# Side-chain edits in a nanobody against a DUF4280 protein

A leucine in a loop of the target, a DUF4280 domain-containing protein from Polyangiaceae, lay at the centre of the modelled nanobody site. All structures and binding outcomes described here were computed, not measured.

Target sequence: MPCLVVHGARLRCSQGTSQATLTVLPSSEARGDEQPAATVMDHKPLLNVATFGMCQTQANPQVASATAAAQGVLTPMPCVPLVTAPWSPGASFVKVGQHAALTADSTCTCQWTGTVEVVDPGSVIEVE

Starting nanobody: EVQLVESGGGLVQAGGSLRLSCVASGITLKNRRIAWYRQPPGNERDWVATIDPGLSYAADSVKGRFTVSRDNAKNTLYLQMNSLEPEDTATYYCWDIDLDIWGQGTLVTVSS

Predicted starting complex, target first:
């Protein structure tokens, strides 16, 4: 069973240059290891999901434009983690408020096709 | 003591503009992740926009109309609101995400 994801979790994007921190609002209805528990809805850019540093994919129009201006030399641009859909899958039987709890196995995808995954859920609490 | 103080709210006609300020004391805003939230009358607080060093993102409902910026010399965060609609009527708050510190809010009323 995967671990519950909480505030302060560490995230990685397949196209980013650095890890990011997950922010969960203190108003979250549940706690894990004394931190607010995350849900599949905690994907808002820069609010829940901090920047992954620089974006390295030319699927990102800014990267494509900068790379073209550099005559084909890949030129990363700052990451804004544009996640348009909730994390999936969420916990099968555990909810926080009205939403499935976020687990260490959950992923989401940014608009430029980077896969965002949990590196450190921040808790040892197992959930299904 | 860390404080955030919002100002610049008021009454404005639909289609008009306002600029809100969030002045910090007790902390330096330069490297802080700060959000703007709003609370429409009788409703829950809604996220408006977040600013991080070198980056910002506005919620879809206000994207293209609202812009966040920061003046480090004045230790002040701004929310520029253009093309205001009656649905933008709310008390606007700035919030230091990591410290969980809110300002007292500034009321914006948009008349039709």
């Amino acid at each position: 069973m995967p671990c519950l994801v909480v505030h302060g979790a560490r995230l990685r994007c397949s196209q980013g240059t650095s890890q990011a921190t997950l922010t969960v609002l203190p108003s979250s209805e549940a706690r894990g290891d004394e931190q607010p528990a995350a849900t599949v809805m905690d994907h808002k850019p820069l609010l829940n999901v901090a920047t992954f540093g620089m974006c390295q994919t030319q699927a990102n129009p800014q990267v494509a434009s900068a790379t073209a201006a550099a005559q084909g030399v890949l030129t990363p641009m700052p990451c804004v983690p544009l996640v348009t859909a909730p994390w999936s899958p969420g916990a099968s039987f555990v909810k926080v408020g009205q939403h499935a709890a976020l687990t260490a196995d959950s992923t989401c995808t940014c608009q430029w096709t980077g896969t965002v995954e949990v590196v450190d859920p921040g808790s040892v609490i197992e959930v299904e | 003591e860390v404080q955030l103080v919002e100002s610049g709210g008021g009454l404005v006609q639909a289609g008009g503009s306002l600029r809100l300020s969030c002045v910090a004391s007790g902390i330096t805003l330069k490297n802080r992740r700060i959000a703007w939230y709003r609370q429409p009358p009788g409703n829950e607080r809604d996220w408006v926009a977040t600013i991080d060093p070198g980056l910002s993102y506005a919620a879809d409902s206000v994207k293209g109309r609202f812009t966040v910026s920061r003046d480090n010399a004045k230790n002040t965060l701004y929310l520029q609101m253009n093309s205001l609609e009656p649905e933008d009527t709310a008390t606007y708050y700035c919030w230091d995400i990591d410290l969980d510190i809110w300002g007292q809010g500034t009321l914006v009323t948009v008349s039709s």

Numbering is sequential along each chain rather than by an antibody scheme. That central leucine, target L46, was contacted by binder R33, T50, L55 and Y57. Binder Y37 and W47 met target L47, while the CDR3 loop reached target T23, L25 and P26. Each variant carried one binder edit and was compared with the working design, the best up to that point.

## D100L

The D100L variant was predicted to bind more weakly than the working design. In CDR3, D100 had rested against target P26, whereas the leucine variant could not be placed reliably. This position may favor a polar side chain.

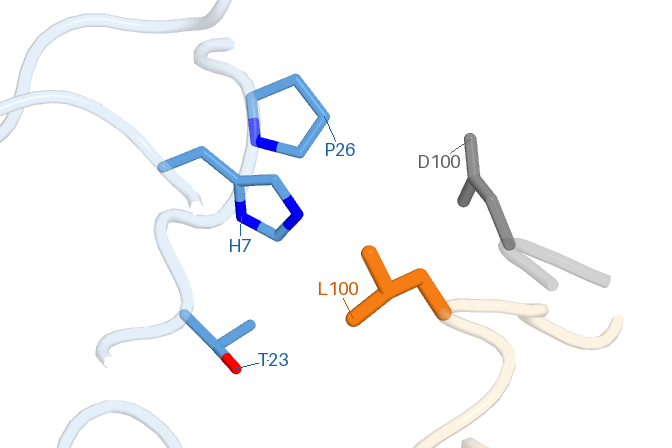
D100L near target H7, T23 and P26, with the old side chain in gray, the new one in orange and target residues in blue. Only one of the repeated predictions is pictured each time, with dashes for its possible hydrogen bonds; the description keeps to bonds found in a majority of the models.

## W95F

With W95F, the working design remained the better predicted binder. W95 in CDR3 had covered target L25 and P26, and the variant yielded no dependable binding geometry. Phenylalanine's smaller ring may have covered this nonpolar patch less well.

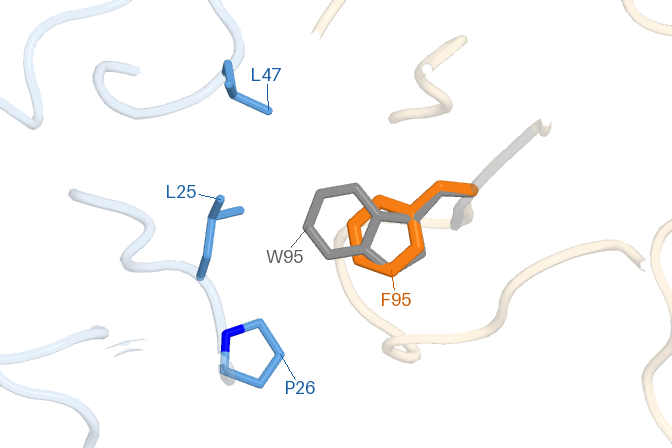
W95F, overlaid on the earlier design's pose, with target L25, P26 and L47.

## Y57A

Y57A gave the target a tighter predicted partner and was carried forward. The CDR2 tyrosine had touched target P45, L46, V80 and L82, of which alanine kept P45 and L46. Binder W47 gained contact with target P45, while binder I97 left target T23. Removing the ring may have let the nanobody settle more favorably against the loop.

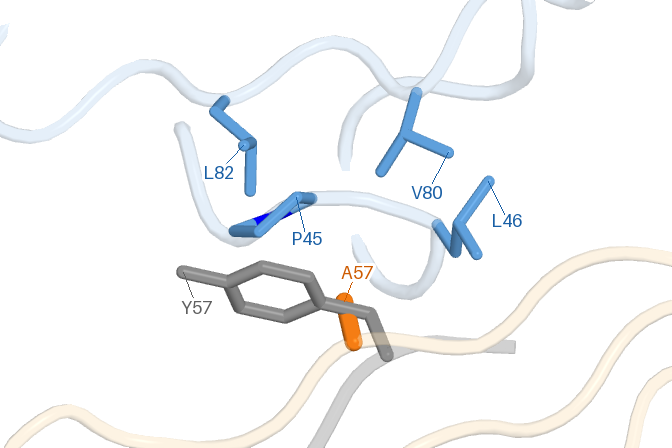
Y57A with target P45, L46, V80 and L82.

## I97V

The I97V variant was about equal to the working design in predicted binding, and I97 was retained. Both branched side chains reached from CDR3 to target L47, suggesting that isoleucine's extra carbon added little.

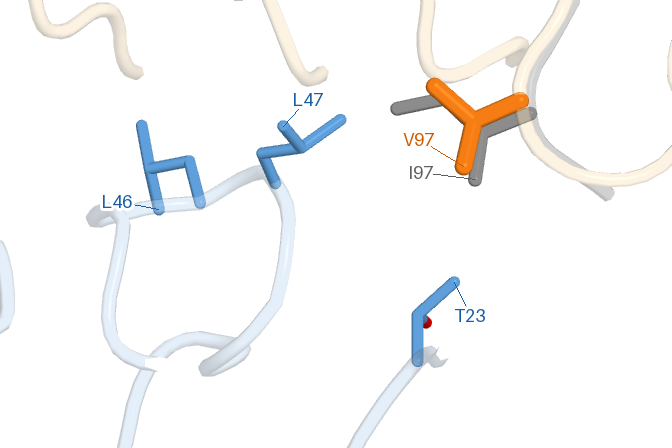
I97V with target T23, L46 and L47.

## D52L

After D52L, the working design was still the better binder in the model. D52 in CDR2 had only grazed target L46, and leucine packed against it. The added nonpolar contact did not explain the decline.

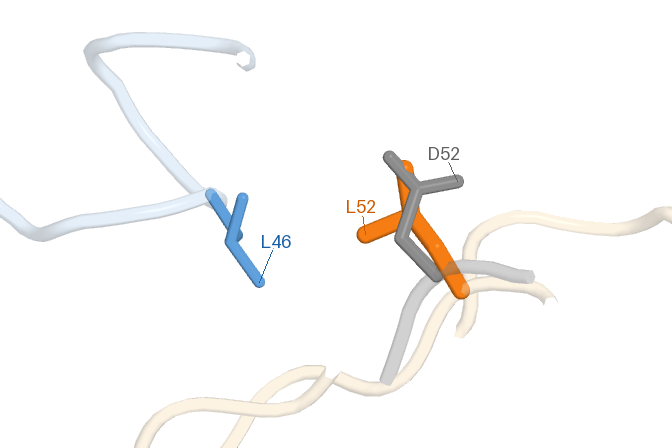
D52L beside target L46.

## I97R

I97R made the nanobody a much looser predicted partner. Isoleucine had lain against target L47, but no reliable complex emerged with arginine. Given that valine was tolerated, this spot probably suited a compact hydrophobic group better than a long, charged one.

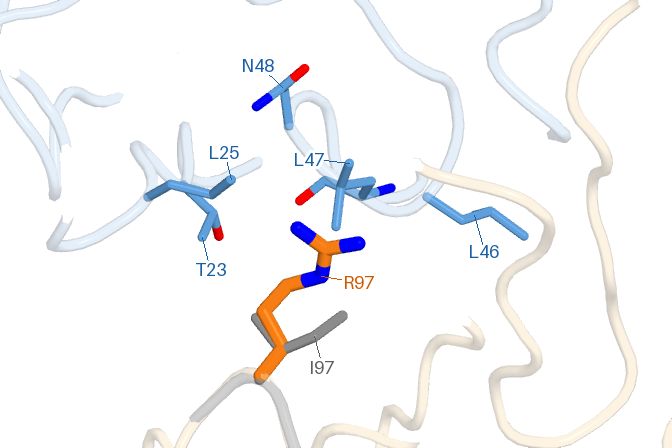
I97R, superimposed on the earlier design's pose, near target T23, L25, L46 and L47.

## D100W

The D100W variant was a weaker predicted binder than the working design. Tryptophan kept aspartate's contact with target P26, reached target P36, and both packed against and hydrogen-bonded to target H7. Binder R45 gained a hydrogen bond to the backbone of target P26, binder W102 touched that proline, and binder I97 regained target T23. These gains did not account for the result, although both replacements of D100 had removed a negative charge.

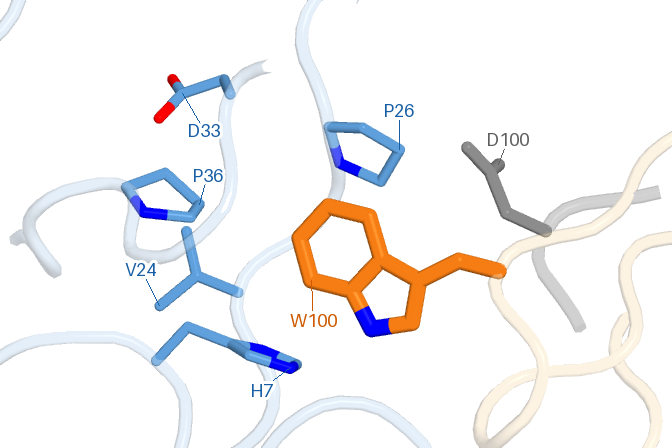
D100W with target H7, V24, P26, D33 and P36.

## A57N

With A57N, the working design was by far the better predicted binder. Alanine had fitted against target P45 and L46, while the asparagine variant's placement was uncertain. A polar amide may have been costly to bury against these nonpolar residues.

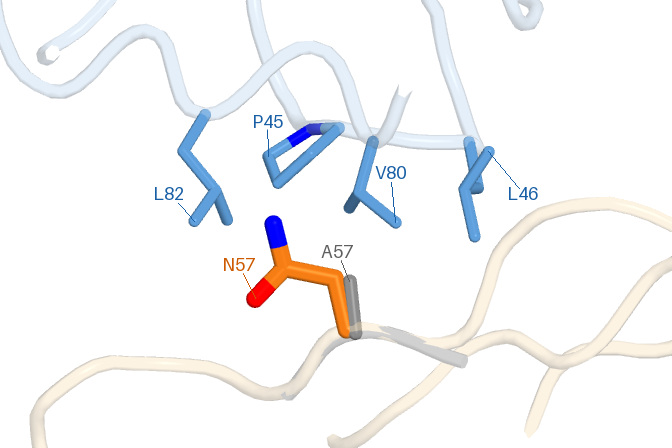
A57N, laid onto the earlier design's pose, with target P45, L46, V80 and L82.

## S56M

S56M left the target with an essentially unchanged partner in the model and was not adopted. Serine and methionine alike only brushed target L46 and V80, so this CDR2 position appeared peripheral.

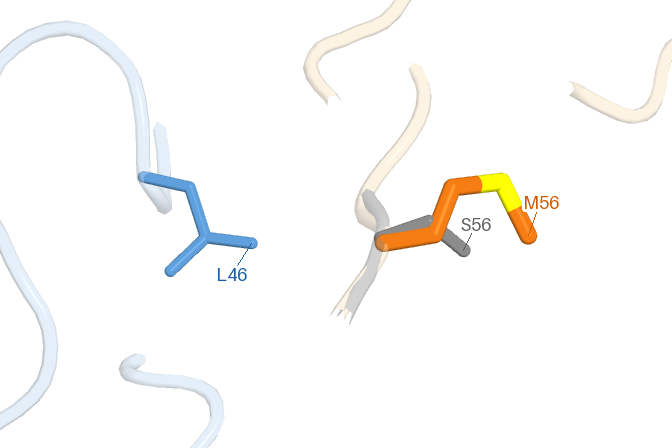
S56M near target L46.

## L55F

The L55F variant was predicted to bind far more weakly than the working design. L55 in CDR2 had nestled among target L46, T51 and V80, and the variant gave no trustworthy pose. A rigid aromatic ring may have fitted this space poorly.

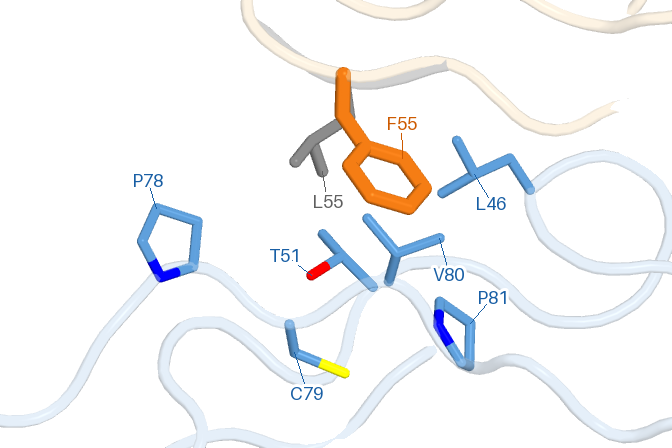
L55F, overlaid on the earlier design's pose, near target L46, T51, P78 and V80.

## T50N

T50N left the working design well ahead in predicted binding. The CDR2 threonine had packed against target L46, and the variant could not be positioned with confidence. Asparagine lacks threonine's methyl group and probably made a poorer neighbor for leucine.

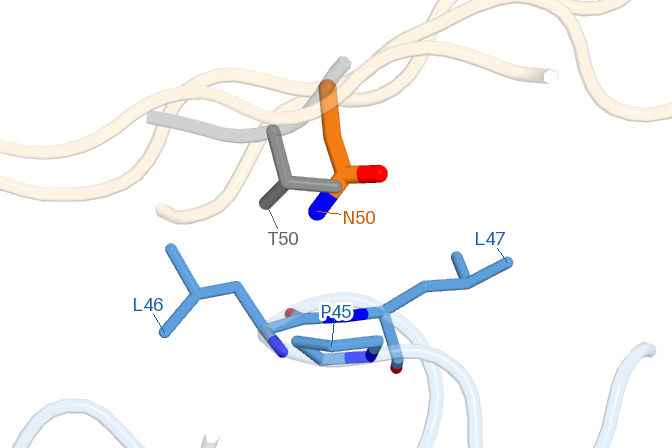
T50N with target P45, L46 and L47.

## R33L

R33L was expected to give the target a far looser partner. R33 in CDR1 had hydrogen-bonded to target T23 and the backbone of target L46, and without it the binding mode was uncertain. A leucine side chain can form neither bond, which likely explained the loss.

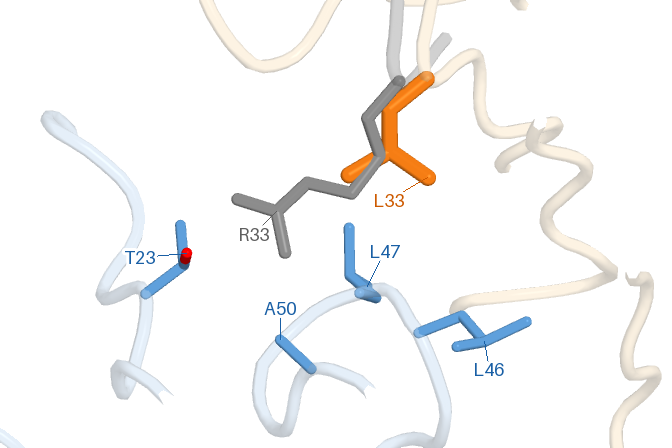
R33L with target T23, L46, L47 and A50.

## P53G

The P53G variant was a stronger predicted binder and became the working design. Neither residue touched the target consistently, so direct contacts offered no explanation. Glycine's flexibility may have helped CDR2 position its neighboring side chains.

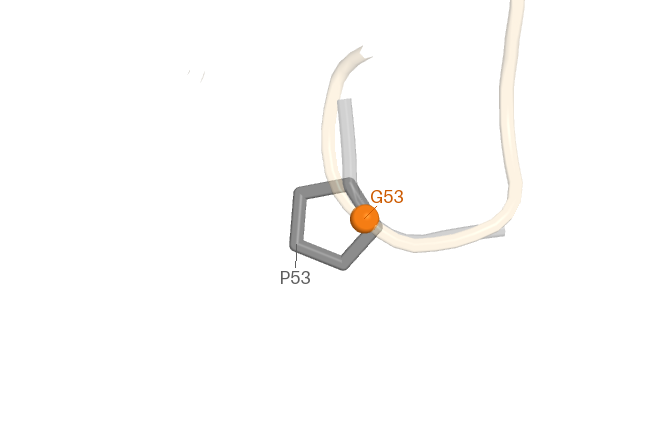
P53G, with no target residue close enough to be drawn.

## A57Y

When A57Y restored the original tyrosine, the working design remained the better predicted binder. The ring added target V80 and L82 to alanine's contacts, but binder W47 lost target P45 and binder W95 lost target L47. As in the earlier comparison, bulk here seemed to compromise packing elsewhere.

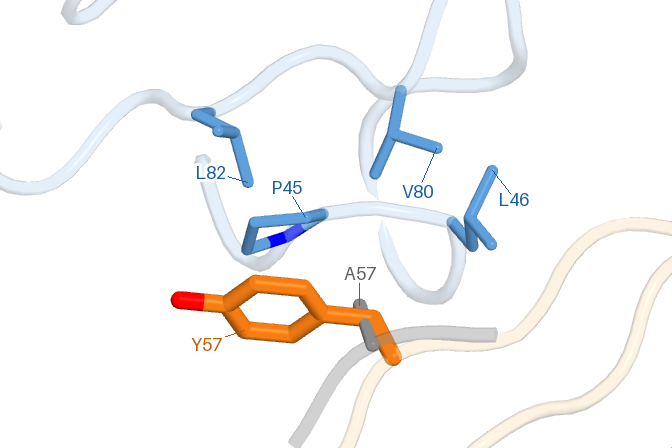
A57Y with target P45, L46, V80 and L82.

## D98K

D98K made the nanobody a tighter partner in the model and was kept. Neither side chain at this CDR3 position held a stable contact with the target. The charge reversal may have altered longer-range electrostatics or the loop's shape, but the contacts did not reveal a cause.

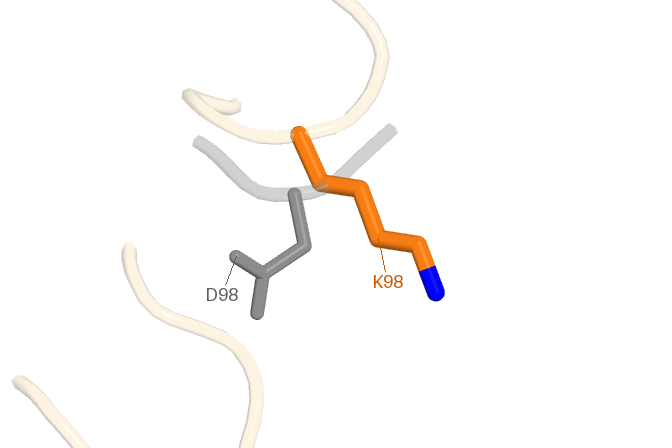
D98K, with no target residue within drawing range.

## L55F

In the working design that now included G53 and K98, the L55F variant was a much weaker predicted binder. Leucine had contacted target T51 and V80, whereas phenylalanine kept V80 but exchanged T51 for P78. The poor result in both backgrounds suggested that leucine's shape mattered, beyond hydrophobicity alone.

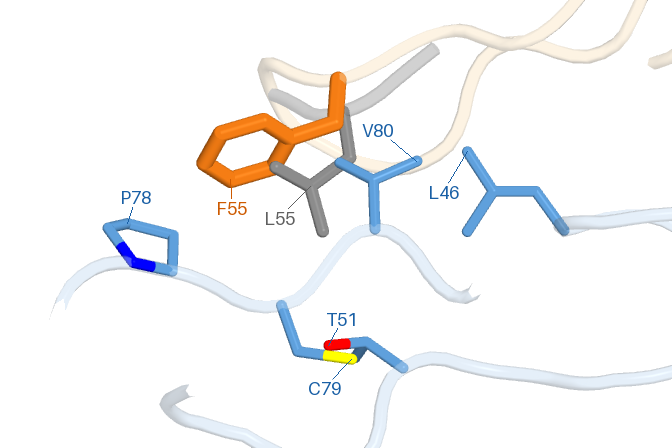
L55F with target L46, T51, P78, C79 and V80.

## I34M

With I34M, the working design was roughly matched in predicted binding, and I34 stayed. Neither side chain at this CDR1 position engaged the target steadily, consistent with a conservative exchange outside the contact surface.

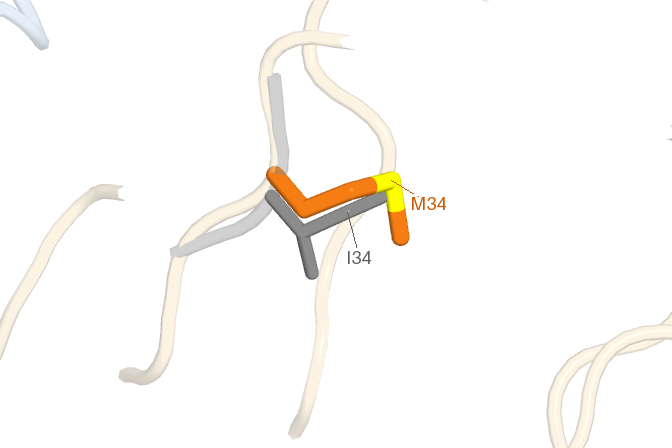
I34M, with no target residue near enough to be shown.

## Final design

The best design carried P53G/Y57A/D98K. It was predicted to bind far better than the starting nanobody, and its interface was modelled with confidence.

Final nanobody: EVQLVESGGGLVQAGGSLRLSCVASGITLKNRRIAWYRQPPGNERDWVATIDGGLSAAADSVKGRFTVSRDNAKNTLYLQMNSLEPEDTATYYCWDIKLDIWGQGTLVTVSS

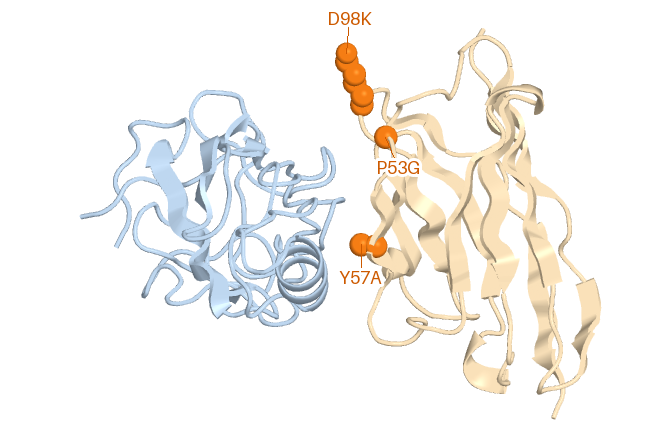
The final complex, with the target in pale blue, the binder in pale orange and side chains differing from the start as orange spheres.

## What the predictions favor at this site

The predictions favored close nonpolar packing around target P45, L46 and L47, secured by hydrogen bonds from binder R33 to target T23 and the backbone of target L46 and L47. On the binder, this meant threonine at 50, a small alanine at 57, and isoleucine or valine at 97. Binder Y37 and W47 also packed on this loop but were not varied. On the flanks, the model preferred binder L55 against target T51 and V80, and the broad ring of binder W95 across target L25, P26 and L47.

Aspartate was favored over the hydrophobic replacements tried at binder positions 52 and 100. Binder G53 and K98 improved predicted binding without steady target contact, while positions 34 and 56 tolerated methionine.

The predictions argued against removing binder R33, shrinking W95, placing an aromatic ring at binder 55 or 57, or introducing asparagine at 50 or 57 or arginine at 97. Additional contacts alone were a poor guide to predicted binding at this site.